User: The target is a carrier domain-containing protein from an Anaerolineae bacterium.

Target sequence: MPASPLLSLDDFCRLIANELQLDLGAVRPEARFVEDLLVDSIRMVDLLLRLEEMQITFPIEAMWDVKTVEDAYRAYMQGASAGGQAPAEARAG

Starting nanobody sequence: QVQLVESGGGLVQPGGSLRLSCVASGFTLSNYVVNWFRQAPGKEREFVAGVIVFIGRTYYADSVKGRFTVSRDDAKNTVYLQMNSLKPEDTGVYYCKRILFGSDDSLWGQGTQVTVSS

Co-folded model of the target and the binder:
């Protein structure tokens, strides 16, 4: 369980909009990160790393299926209830 | 043409090792996530391990942590799965999958058979 209360969907969307520097009105639950919000895969990785710094983590299997904001929220909720794993440390090539 | 091709599977005794390769052609792996999955007979595909190729960050299922290692060779456009201390439970067809994080864009390889049997 996270140390703080669970974020609501509205608060989660607000957090995403802030971290991606997007208008809150554009960051609706059904919006697709890449196709609708035009967030490229590198920015998606950066977002993941920033959220991890905030102690917001996702189950490994669920994070790779994320396409919309609500997908990300469902993965967040799944991790909060199941005590999701932290990602393995990155290895320099 | 864009494809992933797995190789390196085979028959091995328990406690043995194998190294699988996932070779990309028609595109460069650097912007993608590459995950390994496996499928035992009568079961669904399950996540095994993966790497965010751009930054080299790796992830592992609990069942393989400490035994399997993902690595990459950018010059060969290849991701590897080193499998050590193999168990009969590791038997299955192993697939690599390319994912563009945050989108529907994904691609599966054809699979390579790993059989761990005494």
């Amino acid at each position: 369980m996270p140390a703080s209360p669970l974020l609501s969907l509205d608060d989660f969307c607000r957090l995403i909009a802030n971290e991606l520097q997007l208008d809150l009105g554009a960051v609706r639950p059904e919006a697709r990160f890449v196709e609708d919000l035009l967030v490229d895969s590198i920015r998606m990785v950066d977002l993941l790393l920033r959220l991890e710094e905030m102690q917001i983590t996702f189950p490994i299997e669920a994070m790779w299926d994320v396409k919309t904001v609500e997908d990300a929220y469902r993965a967040y909720m799944q991790g909060a209830s199941a005590g999701g794993q932290a990602p393995a440390e990155a290895r320099a090539g | 043409q864009v494809q992933l091709v797995e190789s390196g599977g085979g028959l091995v005794q328990p406690g043995g090792s194998l190294r699988l390769s996932c070779v990309a052609s028609g595109f460069t792996l650097s912007n993608y996530v590459v995950n390994w999955f496996r499928q035992a007979p009568g079961k669904e595909r399950e996540f095994v391990a993966g790497v965010i190729v751009f930054i080299g960050r790796t992830y592992y299922a609990d069942s393989v942590k400490g035994r399997f290692t993902v690595s990459r060779d950018d010059a060969k456009n290849t991701v590897y799965l080193q499998m050590n201390s193999l168990k009969p439970e590791d038997t299955g067809v192993y697939y690599c999958k390319r994912i563009l994080f945050g989108s529907d864009d994904s691609l599966w390889g054809q699979g390579t058979q790993v059989t761990v049997s005494s």

Model: All structures and binding outcomes here come from computer prediction, and none is a laboratory measurement.

User: Numbering sequentially along each chain, what does the nanobody substitution N to H at position 35, in CDR1, do?

Model: It is predicted to destabilize the complex greatly, so the starting design remains the current lead. N35 only grazes the target's W64, and with histidine no reliable binding pose emerges. The larger ring may not fit here, though such a light contact leaves the cause uncertain.

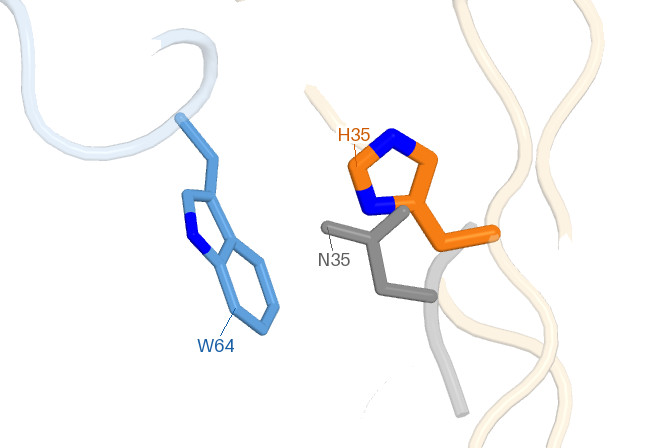
N to H at position 35 beside the target's W64, with the old side chain gray, the new one orange and target residues blue. Throughout, dashed lines are the polar contacts of just the one model drawn; a bond that most other predictions lack is treated as absent in the text.

User: What about G to K at position 102, in CDR3?

Model: The result is a large predicted loss, and the substitution is dropped. The glycine lies lightly against the target's F33, V34, E35, M44, V66 and K67, whereas the lysine variant has no dependable pose. With so many neighbors, there is probably little room for a side chain.

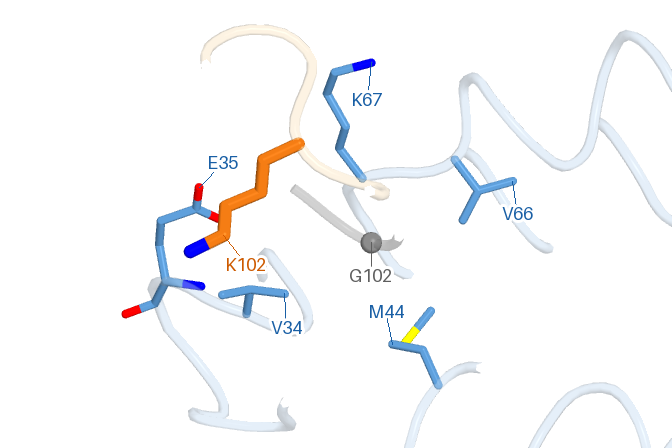
G to K at position 102, laid onto the earlier design's pose, with the target's V34, E35, M44, V66 and K67.

User: And S to I at position 103, next along the loop?

Model: This is predicted to destabilize the complex severely, and serine stays. S103 rests against the target's V34, but the isoleucine variant cannot be placed with confidence. A nonpolar side chain might seem a good partner for valine, yet this spot appears to suit something small and polar.

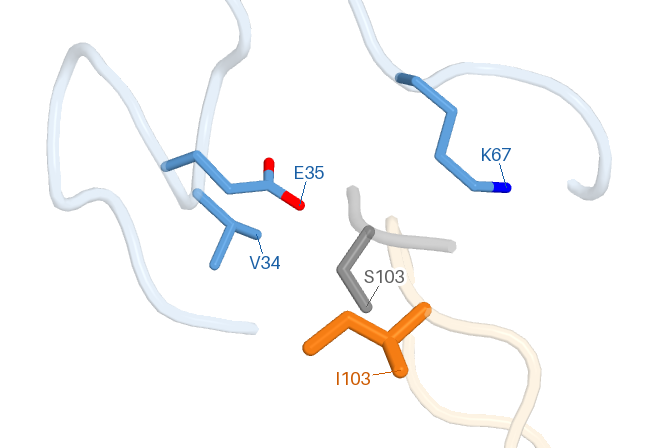
S to I at position 103, with the target's V34, E35 and K67.

User: How does I to M at position 55, in CDR2, fare?

Model: It brings a predicted loss, leaving the current lead unchanged. Isoleucine brushes the target's V45 and L49, while methionine packs against L49 alone. That firmer contact does not improve the design, perhaps because the compact, branched isoleucine fits the helix surface better.

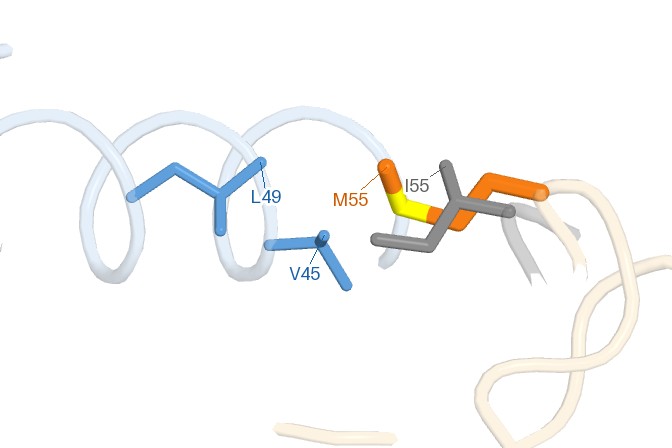
I to M at position 55, with the target's V45 and L49.

User: What happens with F to M at position 54?

Model: It is predicted to stabilize the complex, and this design becomes the current lead. Phenylalanine packs against the target's I42, whereas methionine reaches both S41 and I42, its flexible chain perhaps following the helix more closely. The nanobody's I55 also settles against the target's V45. The gain comes despite lost nanobody contacts: F47 with the target's E61, and both L100's packing and F101's backbone hydrogen bond with the target's S41.

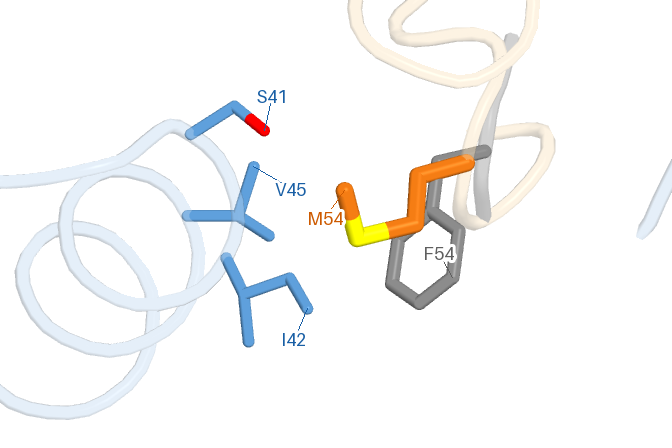
F to M at position 54, with the target's S41, I42 and V45.

User: Does T to K at position 58, also in CDR2, matter?

Model: Predicted stability is essentially unchanged, and threonine is kept. It skims E89, A90 and R91 near the target's C-terminus, while lysine makes no lasting contact. Those glancing contacts apparently contribute little.

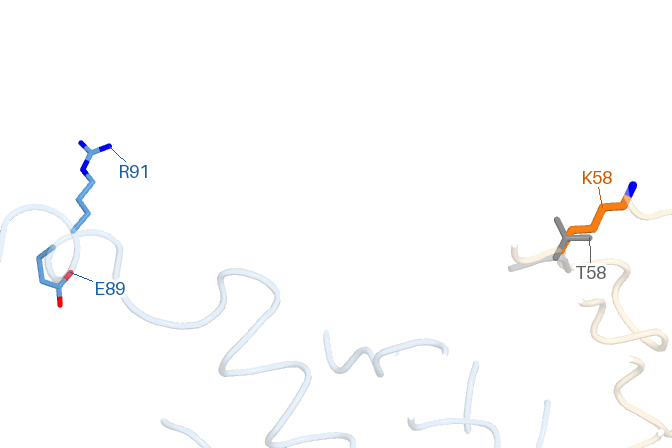
T to K at position 58, with the target's E89 and R91.

User: What about its neighbor, R to Y at position 57?

Model: A large loss is predicted, so arginine stays. R57 forms a salt bridge with the target's E52 and lies against A90, while the tyrosine variant finds no trustworthy pose. Tyrosine has no positive charge to pair with the glutamate, which suggests that the salt bridge helps anchor CDR2.

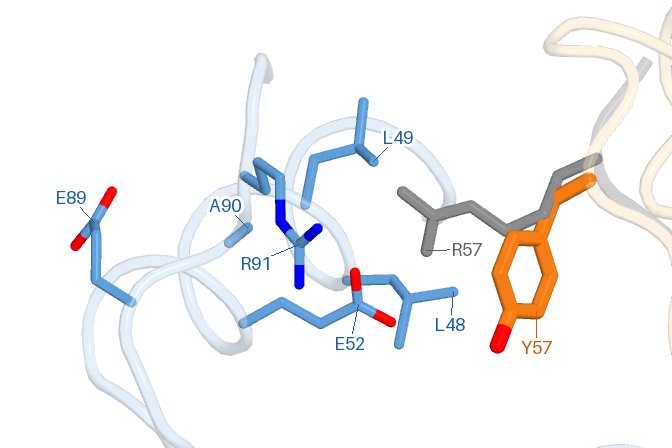
R to Y at position 57, with the target's L48, L49, E52, E89, A90 and R91.

User: Back in CDR3, what does F to M at position 101 do?

Model: It gives a predicted gain and joins M54 in the current lead. Phenylalanine packs against the target's M44, L48, M63 and W64, but methionine retains only M44, and the nanobody's I52 loses its packing with the target's W64. Methionine remains suited to these nonpolar surroundings, but the contacts do not explain the improvement.

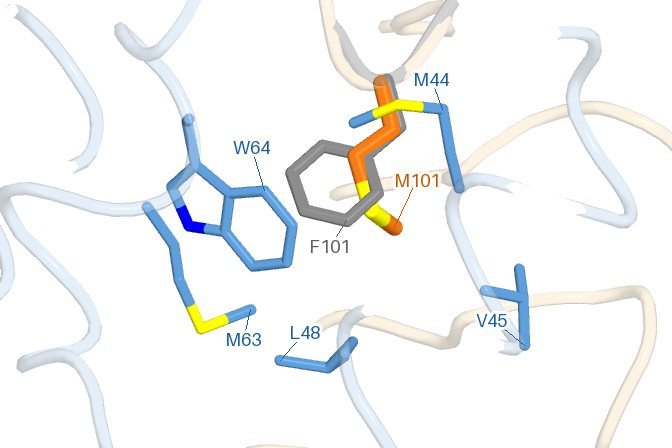
F to M at position 101, with the target's M44, V45, L48, M63 and W64.

User: How about N to P at position 35?

Model: Proline is predicted to stabilize the complex and is carried forward. In the design it replaces, N35 packs against the target's W64, and proline does the same. The nanobody's framework residue F37 now meets that tryptophan too, while its V33 and Y59 lose their packing there. A compact, nonpolar side chain may suit the edge of W64 better than asparagine or the bulkier histidine.

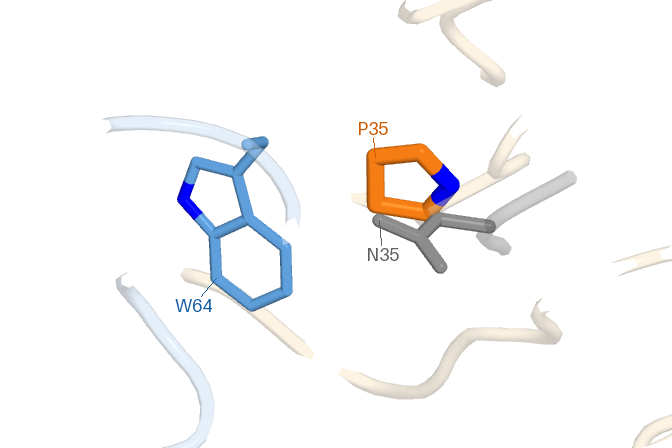
N to P at position 35, with the target's W64.

User: What comes of Y to I at position 59, in CDR2?

Model: It is predicted to destabilize the complex, so the current lead keeps tyrosine. Y59 lies against the target's I60 and M63, and isoleucine keeps both and adds W64. The contacts alone do not account for the loss, though a broad aromatic ring may cover this patch better.

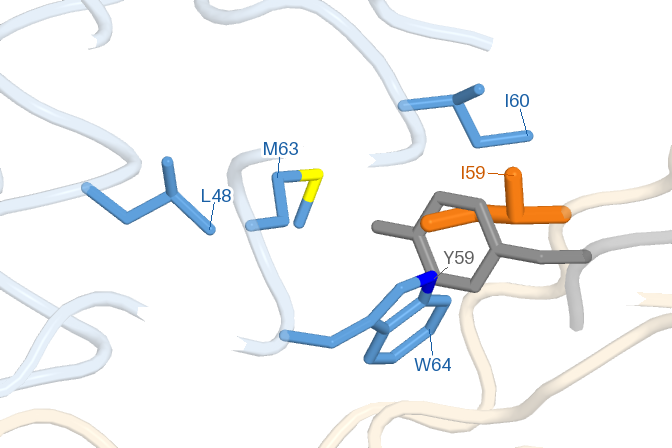
Y to I at position 59, with the target's L48, I60, M63 and W64.

User: And I to M at position 52, in the same loop?

Model: The prediction is about level, and the substitution is not adopted. Isoleucine only skirts the target's V45, L48 and M63. Methionine packs against V45 and L48, and the nanobody's M101 also reaches V45, but the closer packing brings no evident benefit. Either nonpolar side chain seems acceptable.

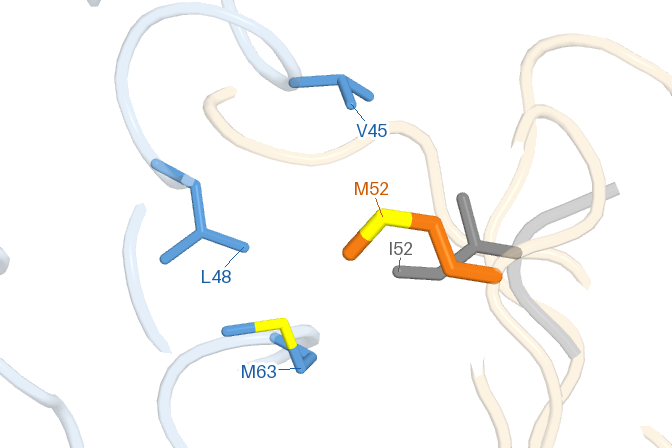
I to M at position 52, with the target's V45, L48 and M63.

User: What if one trial combines M to V at position 54, R to K at position 57 and M to I at position 101?

Model: Together they produce a large predicted loss, and none is kept. M54 now spans the target's S41, I42 and V45, but valine holds only V45. Lysine preserves the salt bridge to the target's E52. At position 101, packing against the target's M44 gives way to faint contacts with V34, M44, L48 and V66.

Elsewhere, the nanobody's N31 loses its hydrogen bond and packing with the target's S41, while its V33 and I52 gain packing with the target's W64 and V45, respectively. The shorter, branched side chains at 54 and 101 may lack reach, but no single substitution can be blamed.

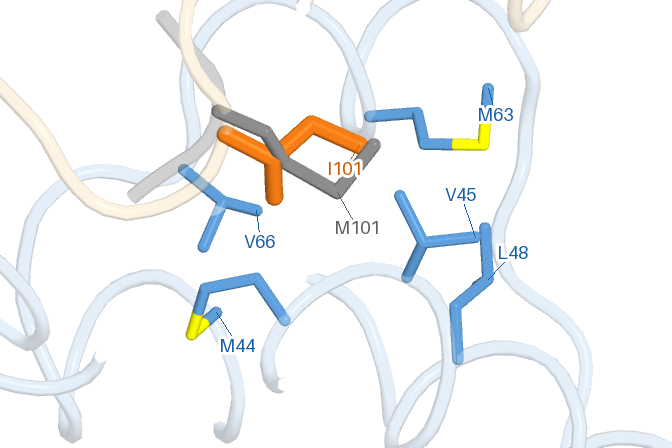
M to I at position 101, with the target's M44, V45, L48, M63 and V66.

User: What does G to N at position 102 do?

Model: It is predicted to destabilize the complex sharply, and glycine remains. In the current lead, G102 makes backbone-to-backbone hydrogen bonds with the target's F33, V34 and V66. Asparagine, like lysine, yields no reliable pose. Such close backbone pairing probably depends on glycine's tiny size or its unusual conformational freedom.

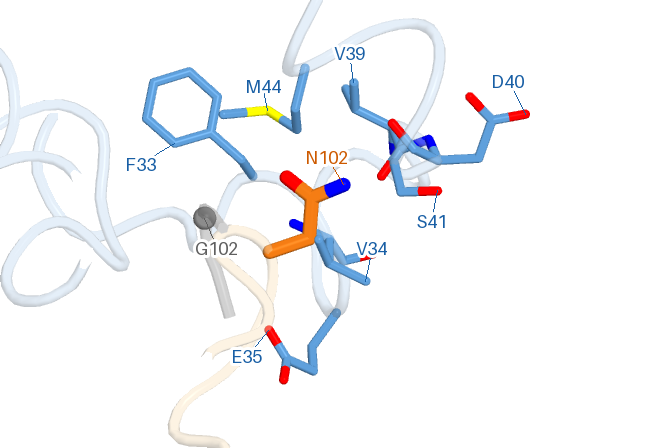
G to N at position 102, laid onto the earlier design's pose, with the target's F33, V34, E35, V39, D40, S41 and M44.

User: How does L to P at position 100, in CDR3, turn out?

Model: The predicted loss is large, so leucine is retained. L100 packs against the target's V34, and with proline the binding pose becomes uncertain. Proline shortens the side chain and constrains the backbone, which could distort the loop leading into the nanobody's G102.

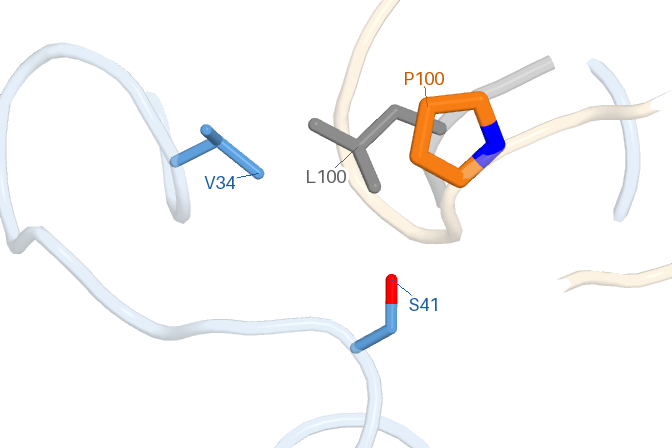
L to P at position 100, with the target's V34 and S41.

User: What about combining V to W at position 33, P to V at position 35 and M to W at position 101?

Model: The combination is predicted to stabilize the complex and becomes the current lead. In CDR1, V33 only brushes the target's M63, whereas W33 packs against M63 and W64. Valine at 35 gives up proline's contact with the target's W64 and makes no persistent replacement.

In CDR3, M101 packs only against the target's M44, while W101 reaches M44, L48, F58 and V66 and hydrogen-bonds to the backbone of M63. Tryptophan offers both a broad nonpolar surface and a ring NH that can donate such a bond. That plausibly helps, but the gain belongs to the three substitutions together.

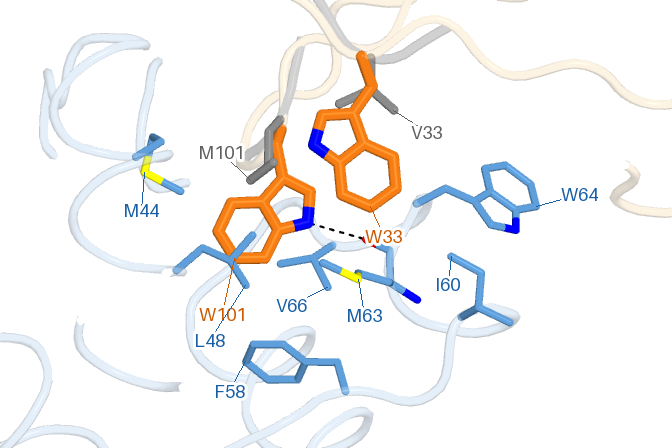
M to W at position 101 and V to W at position 33, with the target's M44, L48, F58, I60, M63, W64 and V66.

User: And S to Y at position 103?

Model: Tyrosine causes a large predicted loss and is not kept. S103 now both packs against the target's V34 and hydrogen-bonds to E35, while the tyrosine variant has no convincing pose. Tyrosine also carries a hydroxyl, but much farther from the backbone. Taken with the isoleucine result, this suggests that bulk is poorly tolerated here.

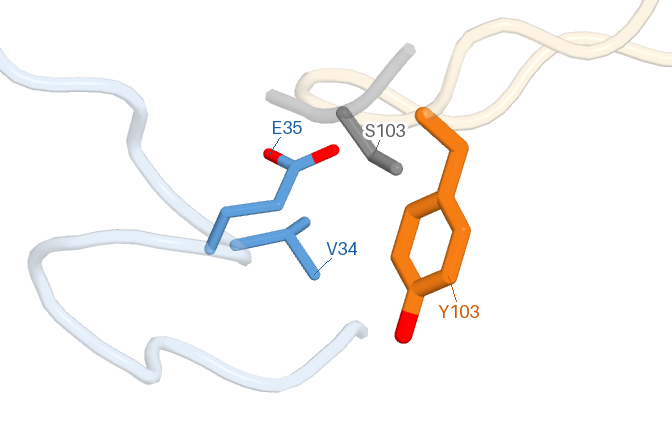
S to Y at position 103, with the target's V34 and E35.

User: Which design is best overall, and what does this target want from a binder?

Model: The best carries W33, V35, M54 and W101. It shows a large predicted gain over the start, and its interface is modelled with confidence.

Final sequence: QVQLVESGGGLVQPGGSLRLSCVASGFTLSNYWVVWFRQAPGKEREFVAGVIVMIGRTYYADSVKGRFTVSRDDAKNTVYLQMNSLKPEDTGVYYCKRILWGSDDSLWGQGTQVTVSS

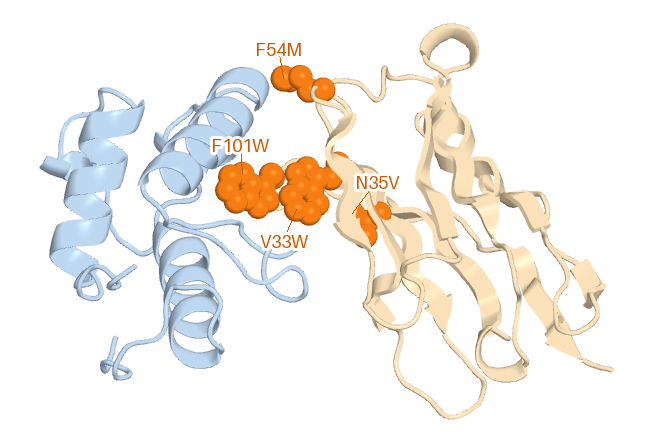
The whole final complex, with the target pale blue, the nanobody pale orange and side chains that differ from the start as orange spheres.

The predictions favor a CDR3 that fits closely against the target's backbone: glycine at 102 bonding to the target's F33, V34 and V66, flanked by leucine at 100 and a small, polar serine at 103. The nanobody's D104 adds a salt bridge to the target's R32, although it also sits near the like-charged E35. Position 101 suits a nonpolar side chain with reach, either methionine or, in the best combination, tryptophan among the target's M44, L48, F58 and V66.

Around that loop, they favor nonpolar cover for the target's I60, M63 and W64, supplied by the nanobody's W33, F37, F47, Y59 and I99, with a compact residue at 35. Along the target's S41, I42 and V45, they favor methionine at 54 and isoleucine at 55, with the nanobody's N31 hydrogen-bonding to S41. Arginine at 57 supplies a positive partner for the target's E52.

The predictions argue against any side chain at 102, bulk at 103, proline at 100, histidine at 35 and loss of the charge at 57. They also caution against judging a substitution by added contacts alone, since closer packing at 52, 55 and 59 brings no predicted gain.